Designing a minibinder for a Cupriavidus AraC family regulator

The target is an AraC family transcriptional regulator from Cupriavidus.

Target sequence: MTEPPARAILYIHTVSGYCPMPLYQSDSILLEAYYFGDDSESLRLPCGSVCVGAGAILVDGIEPRQLQALRWTPDFLSFDAQGTRHRYPVSRPALVGPGQARFALL

Starting binder: GRVERALEGFREYRAEVAAAEDREDIKRIAKRHRGLFVALAKLIVEAPDLFDEFYSRLDEDEKDKLSRSIERSKTFQRILERVRRERGGRSQ

Predicted complex (target, then binder):
């Protein structure tokens, strides 16, 4: 029997009929995009926390100027938290507040 | 037609990349889809009106990914140059 993902376990132990989305403490996120063939781009952005929601990932503690330097749409967002690498297929980011970025989940 | 096949191929490629586990998977996916890259290069070089139609049917994320791939992919640039050279050689 495979264990459920850590975020699903946290989800189960919260309020009845409503569960907060997993929140991770992480020092940075890694954004990657892959192009035709073997070419890619990556950008590591410092951050404070990552919240993985039902349709989006919310990242707090982002320096807006560093996010504004992103000139491409990422394919993946990854981060290390609690000794585990978390990796999600994502799309276009948006600034949704001071230091807060939203990445659409694919 | 050519536009429909390009749309289907590009979307299939992107779906496979989104499901890829690591870089080696992405390399395999790209190799498997080389025919798509050649077909797109030929649309650009030989049938620009058809390429414009194909492009117009993409959403914003698809347009961005395609444009960056055309601009940034060394593999695609080599395919484009080969297609251009072959067209130019036929005009002798």
């Amino acid at each position: 029997m495979t264990e459920p993902p850590a975020r699903a376990i946290l989800y189960i132990h919260t309020v009845s009929g409503y569960c907060p989305m997993p929140l991770y403490q992480s020092d940075s996120i890694l954004l990657e995009a892959y192009y035709f063939g073997d070419d890619s781009e990556s950008l590591r952005l410092p951050c404070g926390s990552v919240c993985v929601g039902a349709g989006a990932i919310l990242v707090d503690g982002i320096e807006p100027r560093q996010l504004q330097a992103l000139r491409w749409t990422p394919d993946f967002l990854s981060f290390d938290a609690q000794g585990t690498r978390h990796r999600y297929p994502v799309s276009r980011p948006a600034l949704v507040g001071p230091g807060q970025a939203r990445f659409a989940l694919l | 037609g050519r536009v429909e096949r390009a749309l289907e191929g590009f979307r299939e490629y992107r779906a496979e990349v989104a499901a890829a586990e690591d870089r080696e998977d992405i390399k395999r996916i790209a190799k498997r889809h080389r025919g798509l890259f050649v077909a797109l290069a030929k649309l650009i070089v030989e049938a620009p009106d058809l390429f414009d139609e194909f492009y117009s049917r993409l959403d914003e994320d698809e347009k961005d990914k395609l444009s960056r791939s055309i601009e940034r992919s060394k593999t695609f640039q080599r395919i484009l140059e080969r297609v251009r050279r072959e067209r130019g050689g036929r005009s002798q």

All structures and effects on binding described here are computed predictions, not laboratory measurements.

1. Problem: Binder Glu12 has no steady target contact, and Glu21 only grazes target Arg87. True or false: swapping glutamate 12 to arginine and glutamate 21 to aspartate strengthens binding. Solution: False; predicted binding is essentially unchanged, and the start remains the running best. Neither new residue gains a contact, which probably explains the tie.

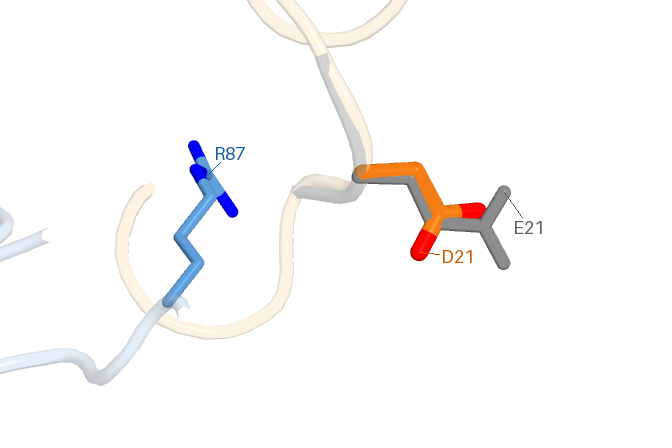
Glutamate 21 to aspartate beside target Arg87, with the old side chain gray, the new orange and the target blue. Throughout, dashed lines are the polar contacts of just the one model drawn; the text goes by what most predictions agree on, which may be fewer bonds.

2. Problem: In binder helix 4, Lys65 touches target Tyr35, Thr73 and Asp75, while Ile70 has no steady partner. Does swapping lysine 65 to arginine and isoleucine 70 to methionine weaken or strengthen binding? Solution: It strengthens predicted binding, and both swaps are kept. Arg65 retains the salt bridge to target Asp75 and hydrogen-bonds to the backbone of Pro74 and Val90. Its branched, donor-rich tip may explain the gain, though Met70 could help indirectly.

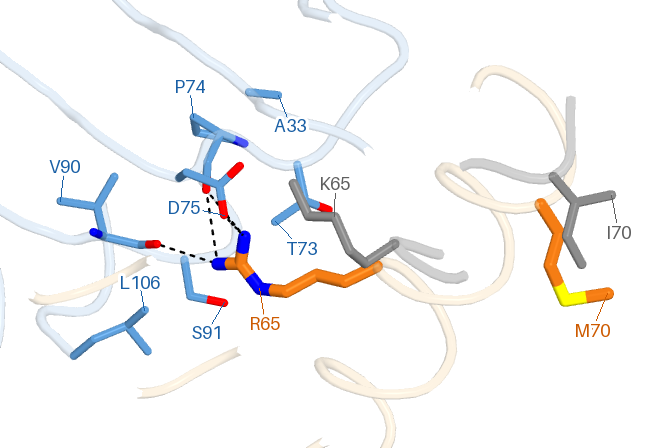
Lysine 65 to arginine and isoleucine 70 to methionine, with target Pro74, Asp75 and Val90.

3. Problem: Binder Arg68 touches target Tyr35 and the Arg71 backbone; binder Phe76 rests against target Phe36. How does swapping arginine 68 to valine and phenylalanine 76 to leucine affect the bound state? Solution: It is greatly destabilised in the prediction, with no reliable placement of the binder. The smaller side chains may leave the target's aromatic rings poorly covered.

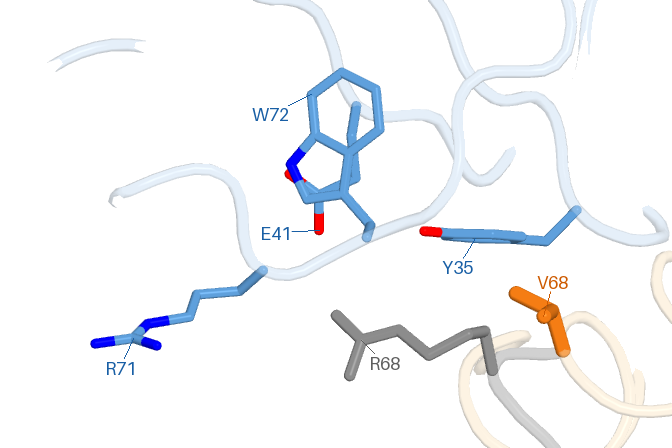
Arginine 68 to valine, with target Tyr35, Glu41, Arg71 and Trp72.

4. Problem: Binder Phe10 meets target Phe36, and Arg65 holds target Pro74, Asp75 and Val90. True or false: swapping phenylalanine 10 to tryptophan and arginine 65 to lysine strengthens binding. Solution: False; predicted binding gets weaker. Trp10 still meets target Phe36, and Lys65 keeps the salt bridge but returns to target Tyr35 and Thr73. Losing arginine's backbone bonds may matter, as may tryptophan's bulk.

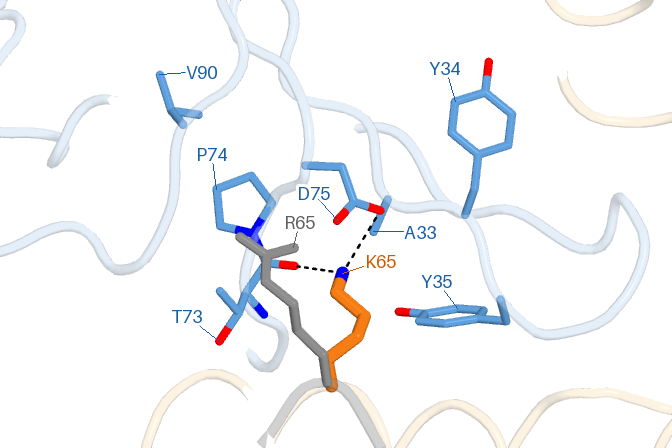
Arginine 65 to lysine, with target Tyr35, Thr73 and Asp75.

5. Problem: Binder Arg65 pairs with target Asp75, while Arg72 lies against target Tyr35 and pairs with Glu41. Does swapping arginine 65 to valine and arginine 72 to aspartate weaken or strengthen binding? Solution: It sharply weakens predicted binding, leaving no trustworthy arrangement. Removing positive charges and adding a negative one probably suits these acidic partners poorly.

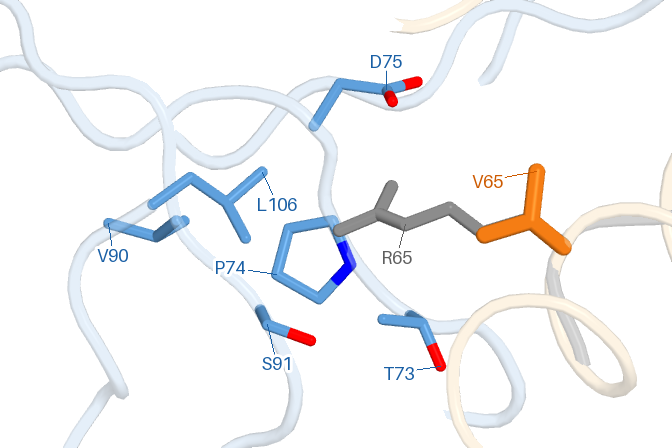
Arginine 65 to valine, overlaid on the earlier pose, with target Pro74, Asp75 and Val90.

6. Problem: Binder Glu60 skims target Arg92, and Lys74 leans on target Asp39, bonding to it through its own backbone. How does swapping glutamate 60 to tyrosine and lysine 74 to tyrosine affect the bound state? Solution: The modelled complex is strongly destabilised. Tyr60 stays peripheral, while Tyr74 keeps the backbone bond but loses the packing. Removing a positive charge near target Asp39 may contribute.

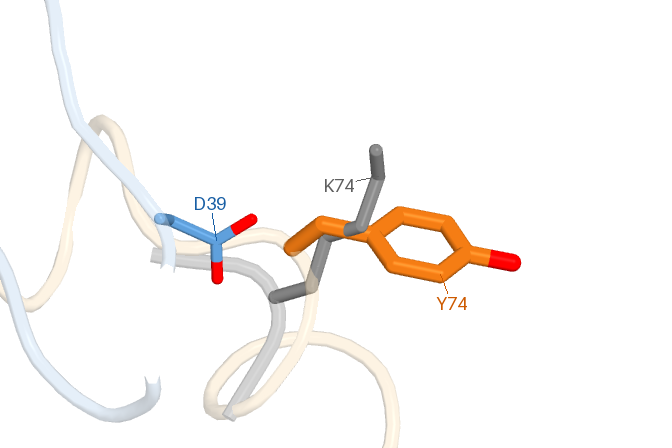
Lysine 74 to tyrosine beside target Asp39.

7. Problem: Binder Val17 touches target Phe76, Phe37 touches target Phe36, and Ile79 has no steady contact. True or false: swapping valine 17 to isoleucine, phenylalanine 37 to isoleucine and isoleucine 79 to leucine strengthens binding. Solution: True, predicted binding improves, and all three join the running best. Ile17 now meets target Asp75, Ile37 stays against target Phe36, and Leu79 remains uninvolved. A better fit is plausible, but no swap is isolated.

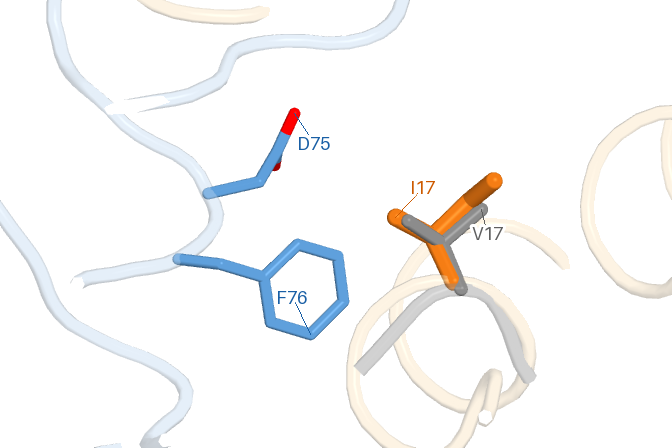
Valine 17 to isoleucine, with target Asp75 and Phe76.

8. Problem: Binder Leu40 touches target Phe36; Ser69 sits against target Tyr35 and Phe36, bonding to the latter's backbone. Does swapping leucine 40 to phenylalanine and serine 69 to alanine weaken or strengthen binding? Solution: It weakens predicted binding. Both positions keep their packing, though alanine loses the hydrogen bond. Crowding by the larger Phe40 is possible, but the contacts do not settle the cause.

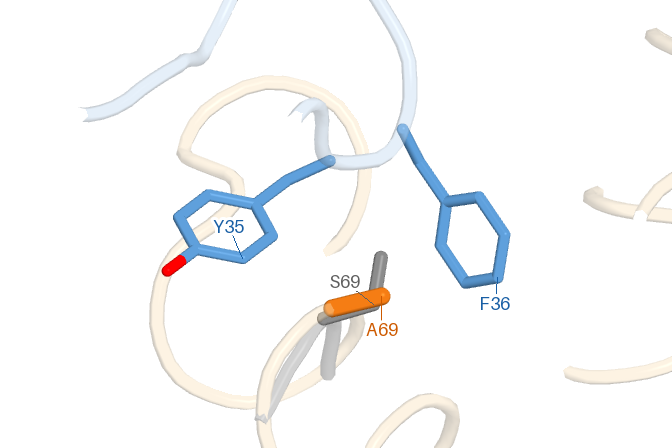
Serine 69 to alanine, with target Tyr35 and Phe36.

9. Problem: Binder Ala18 brushes target Phe76 and Pro89, while Ser69 and Ser73 bond to the target's Phe36 backbone. How does swapping alanine 18 to methionine, serine 69 to tyrosine and serine 73 to leucine affect the bound state? Solution: It is predicted to be much less stable. Met18 reaches target Leu106 and Tyr69 bonds to the target's Tyr34 backbone, but Leu73 loses contact. Binder Lys74 also loses its bond to target Asp39, suggesting that bulk displaces this stretch.

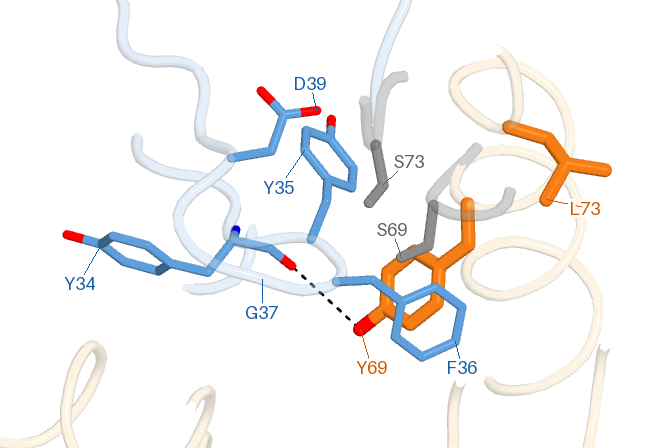
Serine 69 to tyrosine and serine 73 to leucine, with target Tyr34, Tyr35 and Phe36.

10. Problem: Binder Arg68 lies against target Tyr35 and Trp72 and pairs with Glu41; Ser73 bonds to target Phe36. True or false: swapping arginine 68 to glutamate and serine 73 to threonine strengthens binding. Solution: False; computed binding gets weaker. The threonine preserves serine's contacts, while Glu68 bonds to target Thr73. The charge reversal removes the salt bridge to target Glu41, a likely cost.

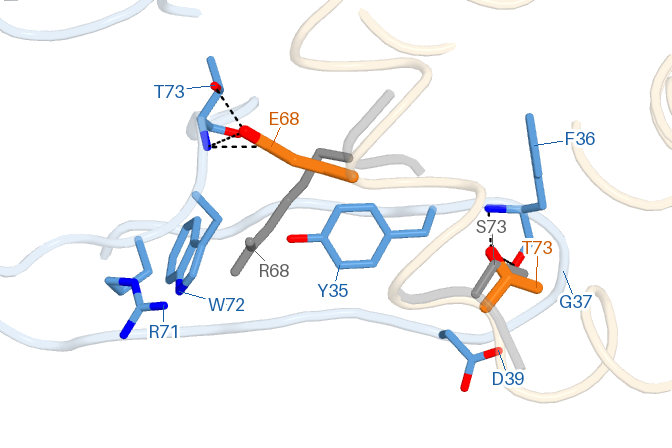
Arginine 68 to glutamate and serine 73 to threonine, with target Phe36, Trp72 and Thr73.

11. Problem: The backbone of binder Ala20, in a loop, bonds to target Arg87; Arg65 engages target Thr73, Pro74, Asp75 and Val90. Does swapping alanine 20 to arginine and arginine 65 to methionine weaken or strengthen binding? Solution: It greatly weakens predicted binding. Arg20 gains target Glu32 and Tyr34 but approaches the positive Arg87, and Met65 holds nothing steadily. Repulsion and the lost polar network probably outweigh the gains.

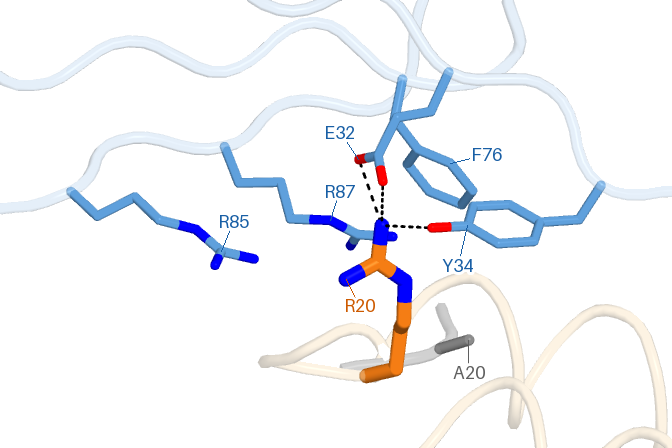
Alanine 20 to arginine, with target Glu32, Tyr34 and Arg87.

12. Problem: Binder Ala30 touches target Gly37, Asp64 engages target Thr73 and Arg92, and Arg68 meets target Tyr35, Glu41 and Trp72. How does swapping alanine 30 to serine, aspartate 64 to alanine and arginine 68 to lysine affect the bound state? Solution: The modelled complex is greatly destabilised. Ser30 adds a bond to the target's Gly37 backbone, but Ala64 loses contact and Lys68 retains only target Tyr35. The missing salt bridges are a likely cause.

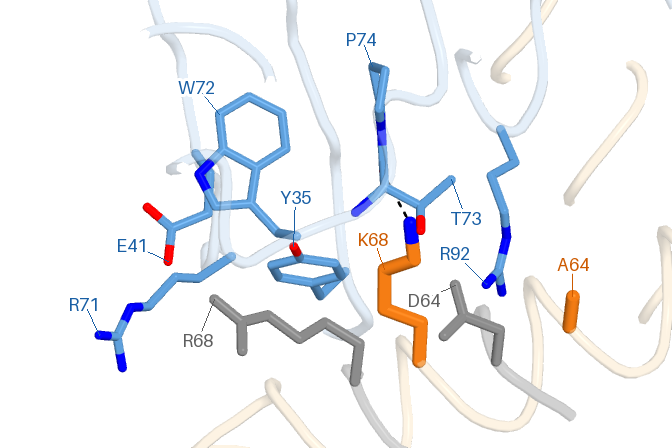
Arginine 68 to lysine and aspartate 64 to alanine, with target Tyr35, Glu41 and Arg92.

13. Problem: Binder Arg23, in helix 2, bonds to target Ser40; Ser69 touches target Tyr35 and bonds to Phe36. True or false: swapping arginine 23 to lysine and serine 69 to alanine strengthens binding. Solution: True, predicted binding improves, and both swaps carry forward. Lys23 rests on target Tyr34, Ala69 keeps serine's packing, and binder Ile26 reaches target Phe76. Added aromatic contact may help. Serine's hydroxyl seems dispensable here, casting suspicion on Phe40 in variant 8.

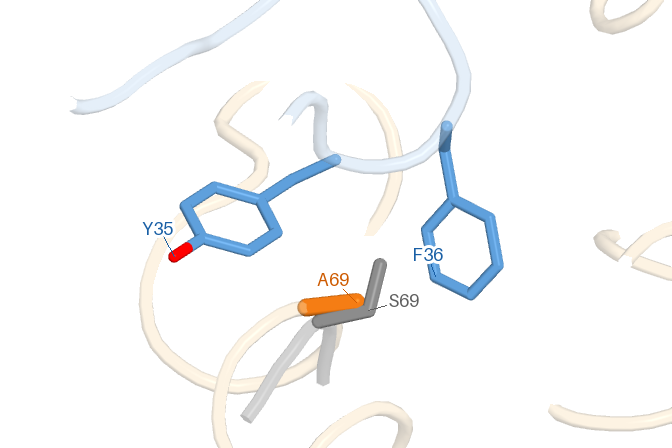
Serine 69 to alanine, with target Tyr35 and Phe36.

14. Problem: Binder Lys23 touches target Tyr34, Ala30 touches target Phe36, and Ala69 meets target Tyr35 and Phe36. Does swapping lysine 23 to arginine, alanine 30 to methionine and alanine 69 to threonine weaken or strengthen binding? Solution: It severely weakens predicted binding. Arg23 regains target Ser40 and Met30 spans target Tyr34 to Phe36, but Thr69 loses target Tyr35. Binder Arg68 loses its packing and salt bridge, suggesting that the added bulk shifts helix 4.

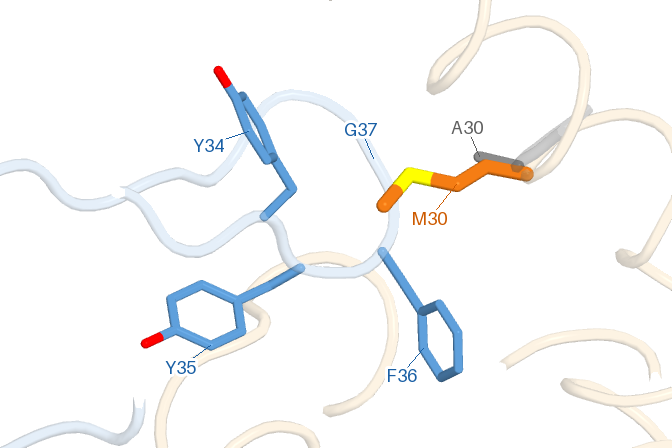
Alanine 30 to methionine, with target Tyr34, Tyr35 and Phe36.

15. Problem: Binder Met70 grazes target Phe36; Arg72 lies against target Tyr35 and forms a salt bridge with Glu41. How does swapping methionine 70 to phenylalanine and arginine 72 to lysine affect the bound state? Solution: It is destabilised in the prediction. Phe70 settles against target Phe36, and Lys72 keeps its packing but loses the salt bridge, perhaps because lysine has less reach.

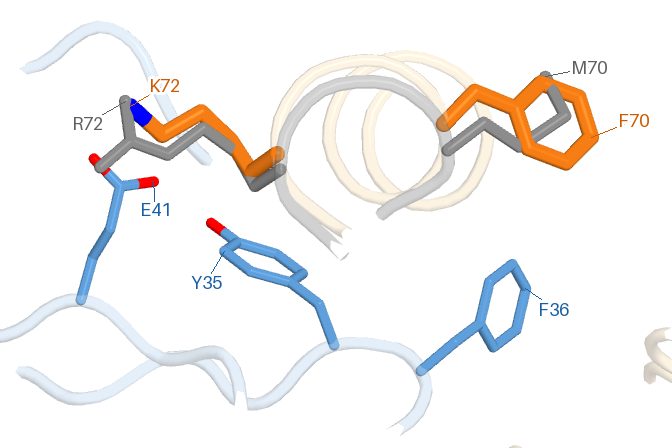
Arginine 72 to lysine and methionine 70 to phenylalanine, with target Tyr35, Phe36 and Glu41.

16. Problem: Binder Ala30 touches target Phe36; Ser73 sits against target Tyr35 and Phe36 and bonds to Asp38. True or false: swapping alanine 30 to threonine and serine 73 to histidine strengthens binding. Solution: False; predicted binding gets far weaker, and the binder cannot be placed reliably. One or both sites probably lack room for the larger residue.

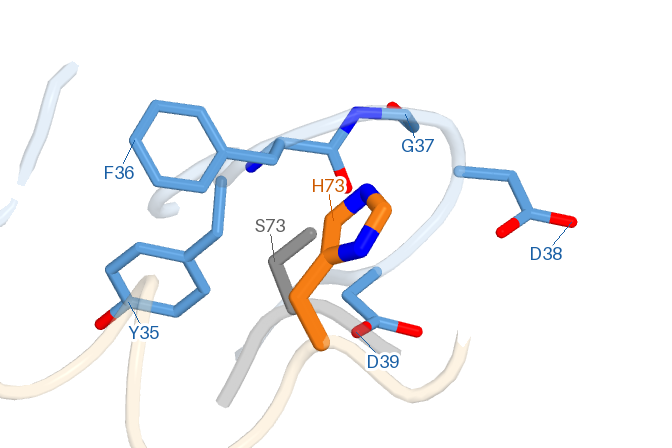
Serine 73 to histidine, with target Tyr35, Phe36 and Asp38.

The overall best is variant 13, with a confidently modelled interface and far better predicted binding than the start. It carries Ile17, Lys23, Ile37, Arg65, Ala69, Met70 and Leu79.

Final binder: GRVERALEGFREYRAEIAAAEDKEDIKRIAKRHRGLIVALAKLIVEAPDLFDEFYSRLDEDEKDRLSRAMERSKTFQRLLERVRRERGGRSQ

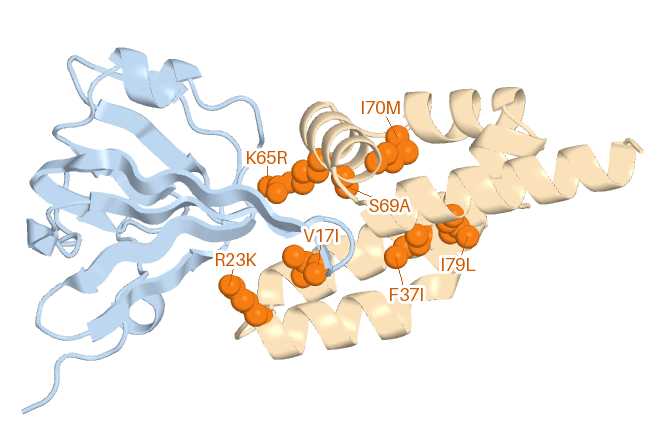
The final complex, with the target pale blue, the binder pale orange and changed side chains as orange spheres.

The predictions favor a snug, largely nonpolar surround for target Phe36, formed by binder Tyr13, Ile37 and Phe76 together with the small Ala30, Ala69 and Ser73. Binder Lys23 and Ile26 cover target Tyr34. Along helix 4, the predictions favor arginines: Arg65 for target Asp75 and nearby backbone, and Arg68 and Arg72 for target Tyr35 and Glu41. Binder Asp64 complements target Arg92, and the backbone of binder Lys74 holds target Asp39.

Because swaps come in groups, individual preferences remain inferences. Still, the predictions argue against bulky residues at binder positions 30, 69 and 73, and against replacing these three arginines, even with lysine. New contacts elsewhere do not appear to repay the loss of their salt bridges.